User: What surface of peroxiredoxin does this 92-residue minibinder cover?

Target sequence: MKIKKIEKLLVIVNSGMDKPYNQYASYAIAFAAKKIHNIPDVMIFYGPQGTEMAKKGNLAKLTFSEDVKKLIAGQFEGLNPEDLPDNLEQMARFVSDSLGVKIGSCATFHVAGGFATSVEDTTNIEDFIMPVKIPDAVEGALSADKILYF

Starting binder sequence: SEELQEYRNGIDARQFFAEMLLPYVDKLTPESRKNFERLVAFADEIEAIGVENMTEAHKREYDELEPVFFALLFAYAFGPGSLEEFRAAASN

Structure prediction before any mutation:
């Protein structure tokens, strides 16, 4: 099976708050890849507009409403809506801290987006998200076995 | 164009997801299995014709399937025994 042979998955997220389904889907894919399929190297990387998601507070704005929880839970027997996360920040911290999914964000676009004064300025960036410089982002992309784009 | 590239990216993600879910199709409810089959069949059709040849009906179907894709994907991520570990971590 193709997925069992993937050692490095890179999930590039170029969309921001205007595409909320992309944000939910990117984390769900990264979680399943790491936790269920045991892909050892899984990274979410925020590109141009996607760097909005690295700004403190923005992931928390993407909530799981009761209707969304019910829709998701109805897909599988035994999945209880109350067991789903309350927002995407909770999920992001879990996949980062507990599962070792790397979450990076392009530091150049923090500056271009107006929420950093330099590529080293992380005062407005979530503490679990790594600022990444362009050469390291290119190296990450060149080394991935599979890249998905959101 | 940017729109065409977004369709290519989305179809690729749906096909990758379909490969992940395939071993667990027996765990889906009958309705969810029909939705999964609809999602796969559509993605395979668009791959075969090319996104540049999508009709307006295809674009509407793509949009209708987006919440289906999201719901299946998220339920899959939390369905096969993953939930207790997440719940414990989220409670801390």

Advisor: It covers a largely hydrophobic face made of helices, loops and neighboring strands. Binder helix 1 lies against the strands, helix 3 runs across the helical surface, and helix 4 meets both aromatic and charged residues. All structures and binding outcomes here are computed predictions, not measurements.

User: What happens with L28Y and E66F in the binder?

Advisor: Loop residue L28 rests against target F76, and E66 in helix 3 against target Y21. The mutant is predicted to bind worse than the start. Both rings keep those partners, and the tyrosine adds target Q75, so the contacts do not explain the decline.

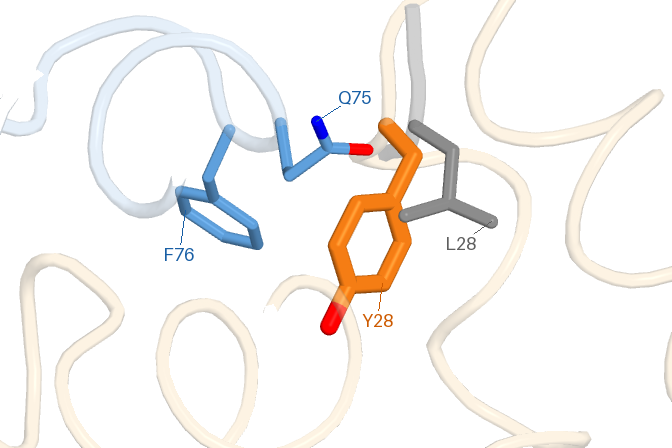
L28Y beside target Q75 and F76, with the old side chain gray, the new one orange and target residues blue. Throughout, dashed lines are the polar contacts of just the one model drawn; the discussion ignores those that don't recur across predictions.

User: What about D12Q with F70I?

Advisor: D12 in helix 1 forms a salt bridge with target K146, while F70 in helix 3 touches target Y21, Y24, V68 and I72. The pair is predicted to be harmless but no improvement, so it is not kept. The bridge disappears, and isoleucine reaches only target Y21 and A25. A new backbone hydrogen bond between binder T29 and target Q75 may partly compensate.

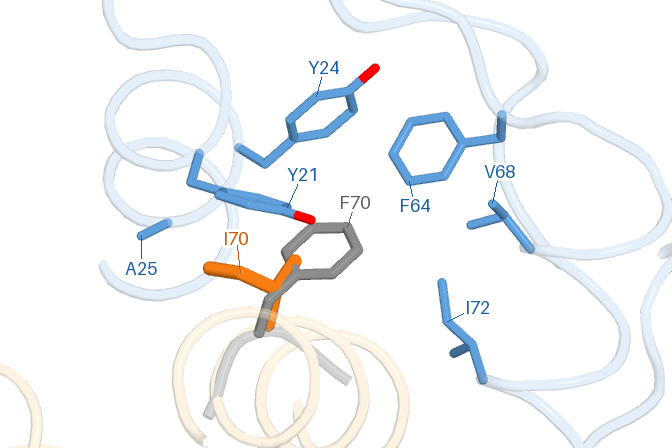
F70I among target Y21, Y24, A25, V68 and I72.

User: And A75Y with S82Q?

Advisor: A75 in helix 3 nestles against target I72, Q75 and F76, and S82 in helix 4 meets target F31. This mutant is expected to be a weaker binder. Glutamine keeps its partner, but tyrosine loses target I72, and binder A71 and F78 also shed contacts. The ring may be too bulky, though the pairing leaves that open.

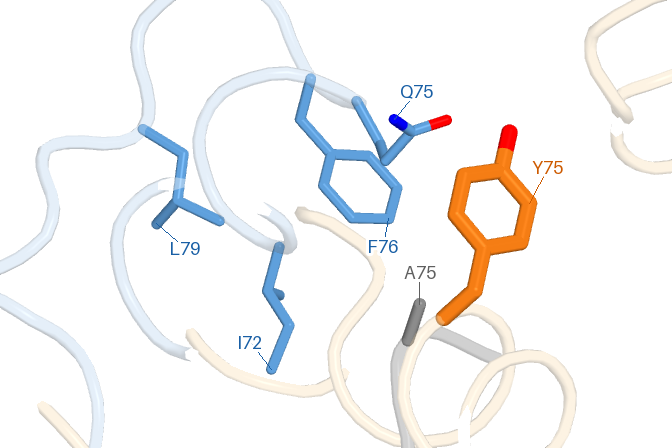
A75Y beside target I72, Q75, F76 and L79.

User: How does A75L fare alone?

Advisor: Replacing that same alanine, next to target I72, Q75 and F76, is predicted to be harmful. Leucine also loses target I72, and binder F70 gives up target Y24, V68 and I72 for A25. Both larger side chains probably keep helix 3 from seating closely.

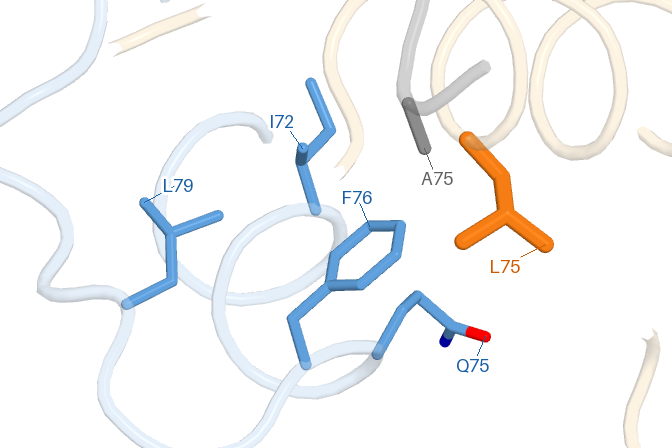
A75L beside target I72, Q75, F76 and L79.

User: What does A77F do?

Advisor: A77 in helix 3 contacts target A28 and F31. With phenylalanine there, the design is predicted to bind worse. The ring reaches target F31, M91, F94 and V95, but binder F78 loses target F31 and M91. The adjacent rings seem to compete for one space.

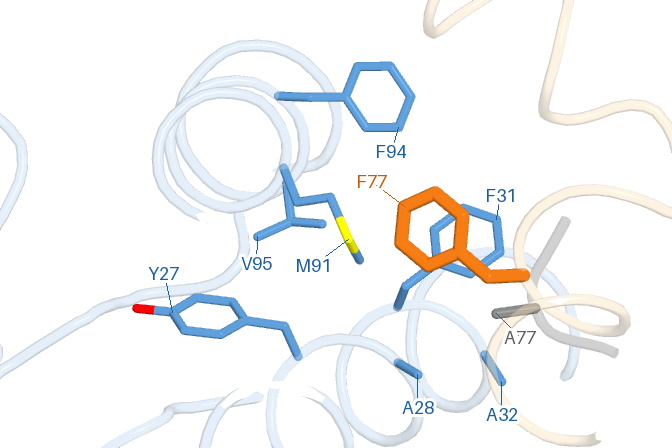
A77F among target A28, F31, M91, F94 and V95.

User: How about Y24W with F78R?

Advisor: The binder's loop residue Y24 touches target I36, and F78 in helix 3 sits among target F31, L84, P85 and M91. Together the mutations are predicted to be harmful. Tryptophan only grazes target I36 and F76, while arginine retains just target L84. A charge likely suits this nonpolar patch poorly, although either mutation could contribute.

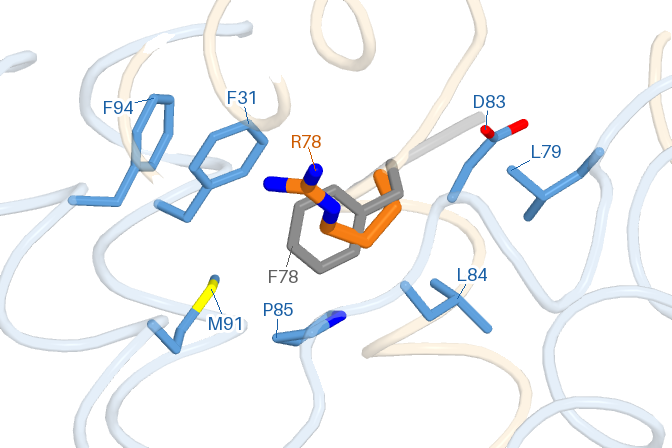
F78R among target F31, L84, P85 and M91.

User: What follows from F16G and L21F?

Advisor: Both lie in helix 1, where F16 contacts target I3, I6, L9, K146 and L148, and L21 has no consistent partner. The mutant is expected to be a far weaker binder. It cannot be placed reliably on the target, so its contacts are unknown. Glycine removes a well-packed ring and tends to destabilize helices, which makes it the likelier cause.

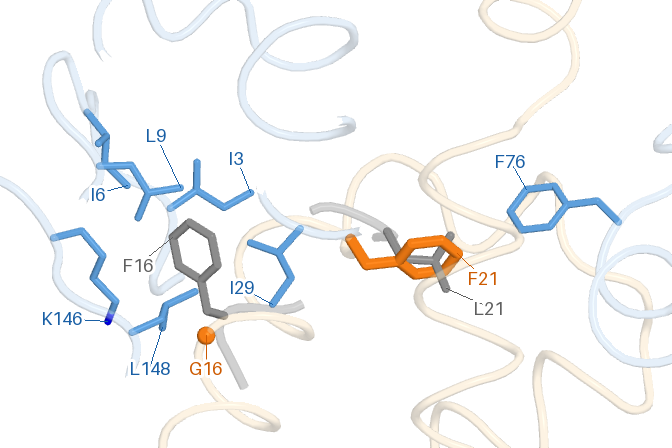
F16G and L21F with target I3, I6, L9, F76, K146 and L148.

User: And E66L with E85I?

Advisor: Binder E66 touches target Y21, while E85 in helix 4 forms a salt bridge with target K35 and meets target F94. This combination is predicted to bind worse. Leucine hardly reaches its partner, and isoleucine keeps both neighbors without the bridge. Binder S32 also loses its hydrogen bond to the target Q75 backbone. These polar losses may account for the result.

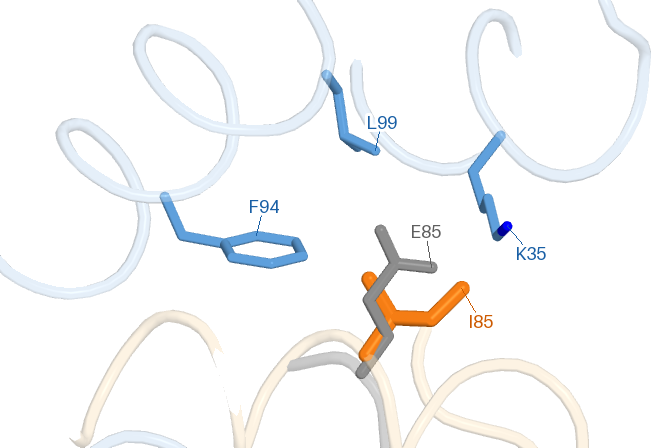
E85I beside target K35, F94 and L99.

User: What is the effect of F74M?

Advisor: F74 in helix 3 lies among target A28, F64, I72, P85 and M91. The mutation is predicted to be helpful, and this mutant becomes the running best. Methionine keeps only target F64, I72 and M91. Despite having fewer partners, a slimmer, flexible chain may fit with less strain than a rigid ring.

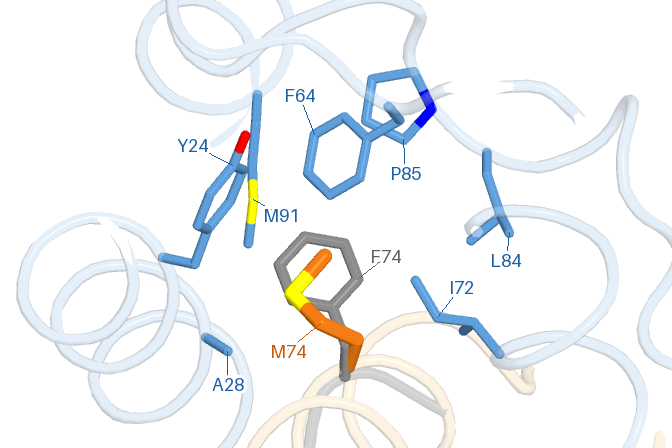
F74M among target A28, F64, I72, P85 and M91.

User: From there, what about A71L and M74Q?

Advisor: A71 in helix 3 touches target L71 and Q75, and M74 meets target F64, I72 and M91. The mutant is expected to be a stronger binder, so both mutations enter the running best. Leucine adds target I72. Glutamine keeps target F64 and I72 and hydrogen bonds to the backbone of target Y24. The extra packing, the satisfied amide or both could supply the gain.

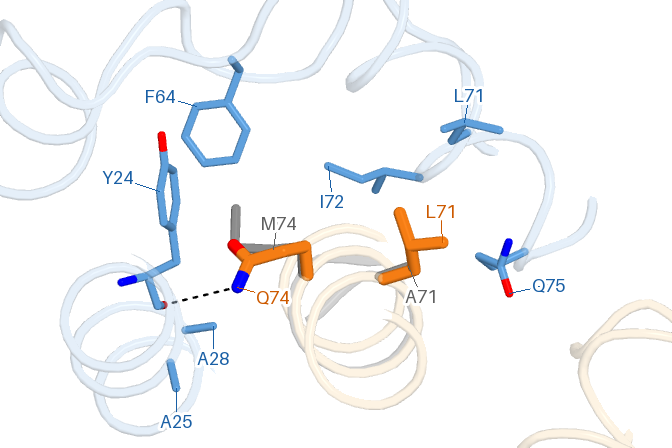
M74Q and A71L with target Y24, F64, L71, I72 and Q75.

User: How do F78H and L83F compare?

Advisor: Binder F78 now contacts target F31, L79, L84, P85 and M91, and L83 in helix 4 touches target D83. The mutant is predicted to bind about equally well, leaving the running best unchanged. Histidine keeps all but target L79, while phenylalanine adds target L84 and P85. The smaller ring may do much the same job, or the changes may offset each other.

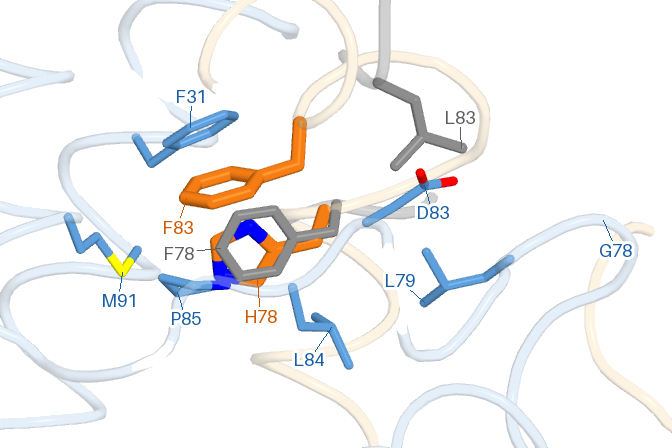
F78H and L83F with target F31, L79, D83, L84, P85 and M91.

User: What about F70W with Y76D?

Advisor: In helix 3, F70 meets target Y21, Y24, V68 and I72, while Y76 lies against target A32 and I36 and hydrogen bonds to target H37. The pair is predicted to be very harmful. Tryptophan retains every partner, but aspartate loses the hydrogen bond and only brushes the surface. That points to Y76D, a short, charged residue beside nonpolar groups, without clearing F70W.

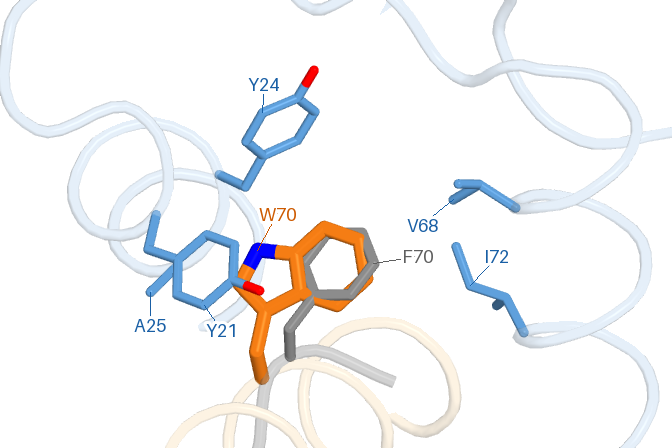
F70W among target Y21, Y24, V68 and I72.

User: And K27W with L71M?

Advisor: The binder's loop residue K27 touches target F76 and shares a backbone hydrogen bond with target E77. Binder L71 meets target L71, I72 and Q75. These mutations are predicted to be harmless, though neither is carried forward. All those contacts persist, plausibly because the backbone bond needs no particular side chain and methionine packs much like leucine.

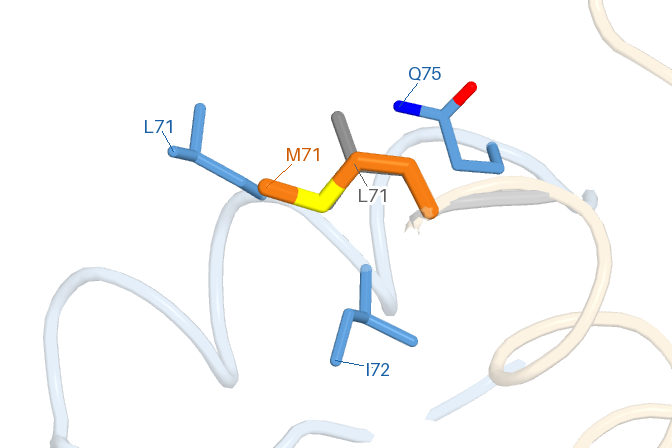
Binder L71M beside target L71, I72 and Q75.

User: What happens with E6P and F70E?

Advisor: In the running best, E6 in helix 1 forms a salt bridge with target K19, and F70 occupies the hydrophobic patch around target Y21 and Y24. The mutant is predicted to bind far worse. Proline has no lasting contact, and glutamate keeps only target Y21. Proline may disrupt its helix, while glutamate brings charge to an oily surface; their shares cannot be separated.

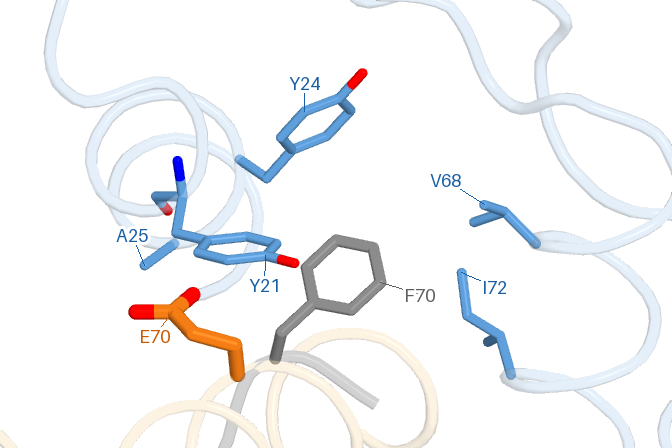
F70E among target Y21, Y24, V68 and I72.

User: What does S32D change?

Advisor: S32 in helix 2 hydrogen bonds to both the backbone and side chain of target Q75. Aspartate here is predicted to be harmful. It still touches that residue but makes neither bond, and binder K27 and T29 lose their backbone bonds to target E77 and Q75. Serine's hydroxyl can donate a hydrogen bond where a carboxylate cannot, which probably helps hold this network together.

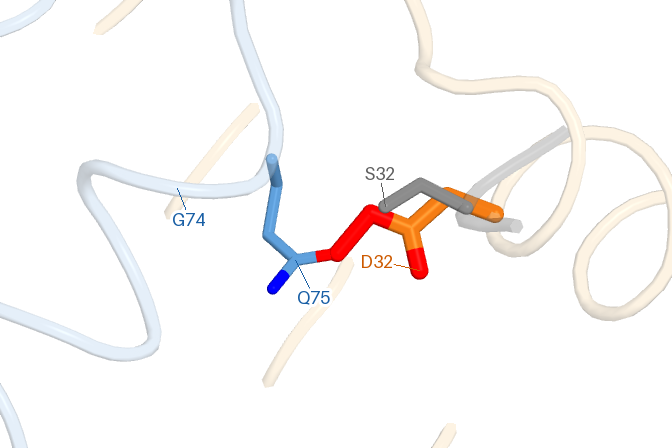
S32D beside target G74 and Q75.

User: How does F78Y fare?

Advisor: Binder F78 contacts target F31, L79, L84, P85 and M91. Adding a hydroxyl is predicted to be harmless, with no gain, so phenylalanine stays. Tyrosine trades target L79 and P85 for A28 and F64. Together with the histidine and arginine mutants, this suggests that the site accepts various aromatic rings more readily than a charged chain.

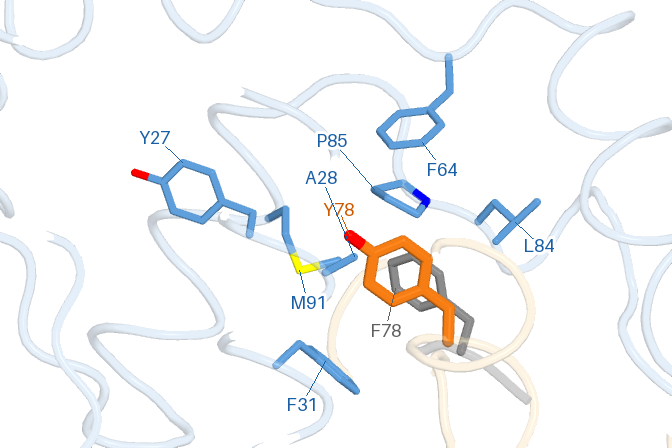
F78Y among target A28, F31, F64, L84, P85 and M91.

User: What about A13W and M20F?

Advisor: In helix 1, A13 touches target F150, and M20 meets target I29, A32 and H37, with a backbone hydrogen bond to that histidine. The mutant is expected to be a weaker binder. Tryptophan adds target A25, I29 and L148, while phenylalanine keeps the bond and swaps target I29 for I3 and A33. Crowding is possible, but the contacts offer no clear explanation.

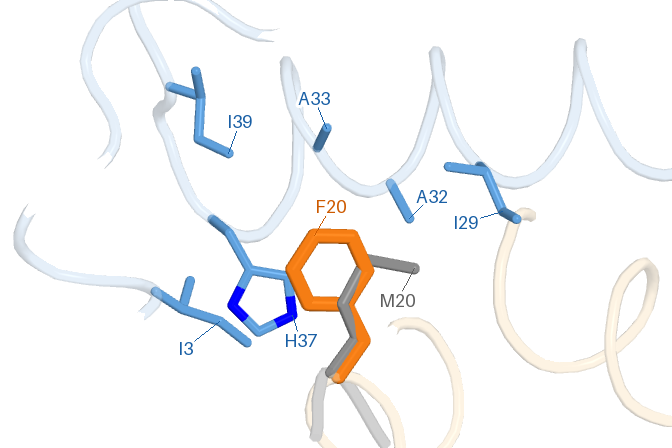
M20F among target I3, I29, A32, A33 and H37.

User: And L73A with L83G?

Advisor: L73 in helix 3 rests on target A25, A28 and I29, and L83 in helix 4 on target D83. This mutant is predicted to bind better and becomes the running best. Alanine only skims target A28, as glycine does target D83. Elsewhere, binder F17 reaches target I29, M20 gains target A33, and T29 hydrogen bonds to the target G74 backbone, although the salt bridge from binder E6 is lost. Trimming bulk may let neighbors settle closer, but neither mutation can be credited alone.

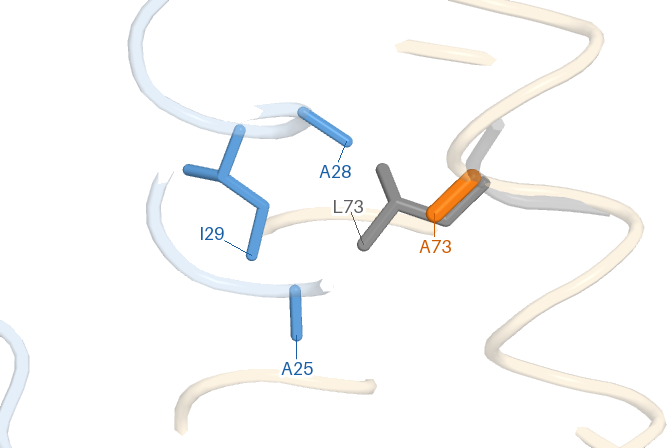
L73A beside target A25, A28 and I29.

User: Which design is best overall?

Advisor: The one carrying A71L, L73A, F74Q and L83G, which is expected to be a far stronger binder than the start and has a confidently modelled interface.

Final binder sequence: SEELQEYRNGIDARQFFAEMLLPYVDKLTPESRKNFERLVAFADEIEAIGVENMTEAHKREYDELEPVFFLLAQAYAFGPGSGEEFRAAASN

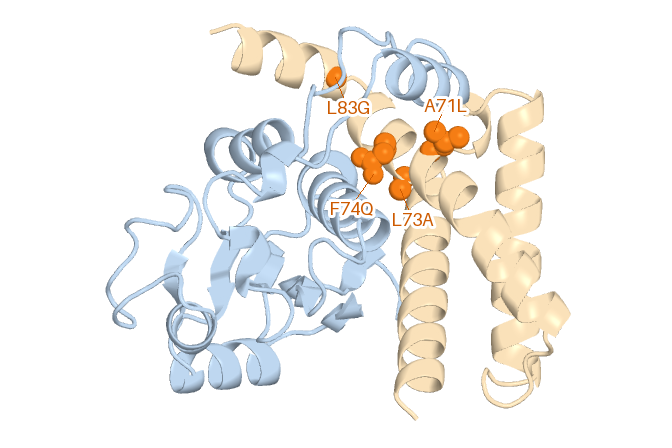
The final complex, with the target pale blue, the binder pale orange and side chains that differ from the start as orange spheres.

User: What does this target want from a binder?

Advisor: The predictions favor hydrophobic anchors with small residues between them. The apparent anchors, inferred mostly from paired mutations, are binder F16 against the target's N-terminal region and strands, a nonpolar residue at 70 near target Y21, Y76 beside target H37, and an aromatic ring at 78 near target F31 and M91.

They favor alanine at binder positions 75 and 77, and small residues at 73 and 83 when changed together. At 74, methionine is preferred to phenylalanine, and glutamine bonded to the target backbone does better still when accompanied by leucine or methionine at 71. Binder S32 is worth keeping for its hydrogen bonds to target Q75, as perhaps is E85 opposite target K35.

The predictions disfavor extra bulk at binder positions 75 and 77, aspartate at 32, and large rings at 13 and 20 together. They also disfavor the mutants that strip the ring from 16 or put charge at 70, 76 or 78. Across this surface, a comfortable fit appears to matter more than how many target residues one side chain can reach.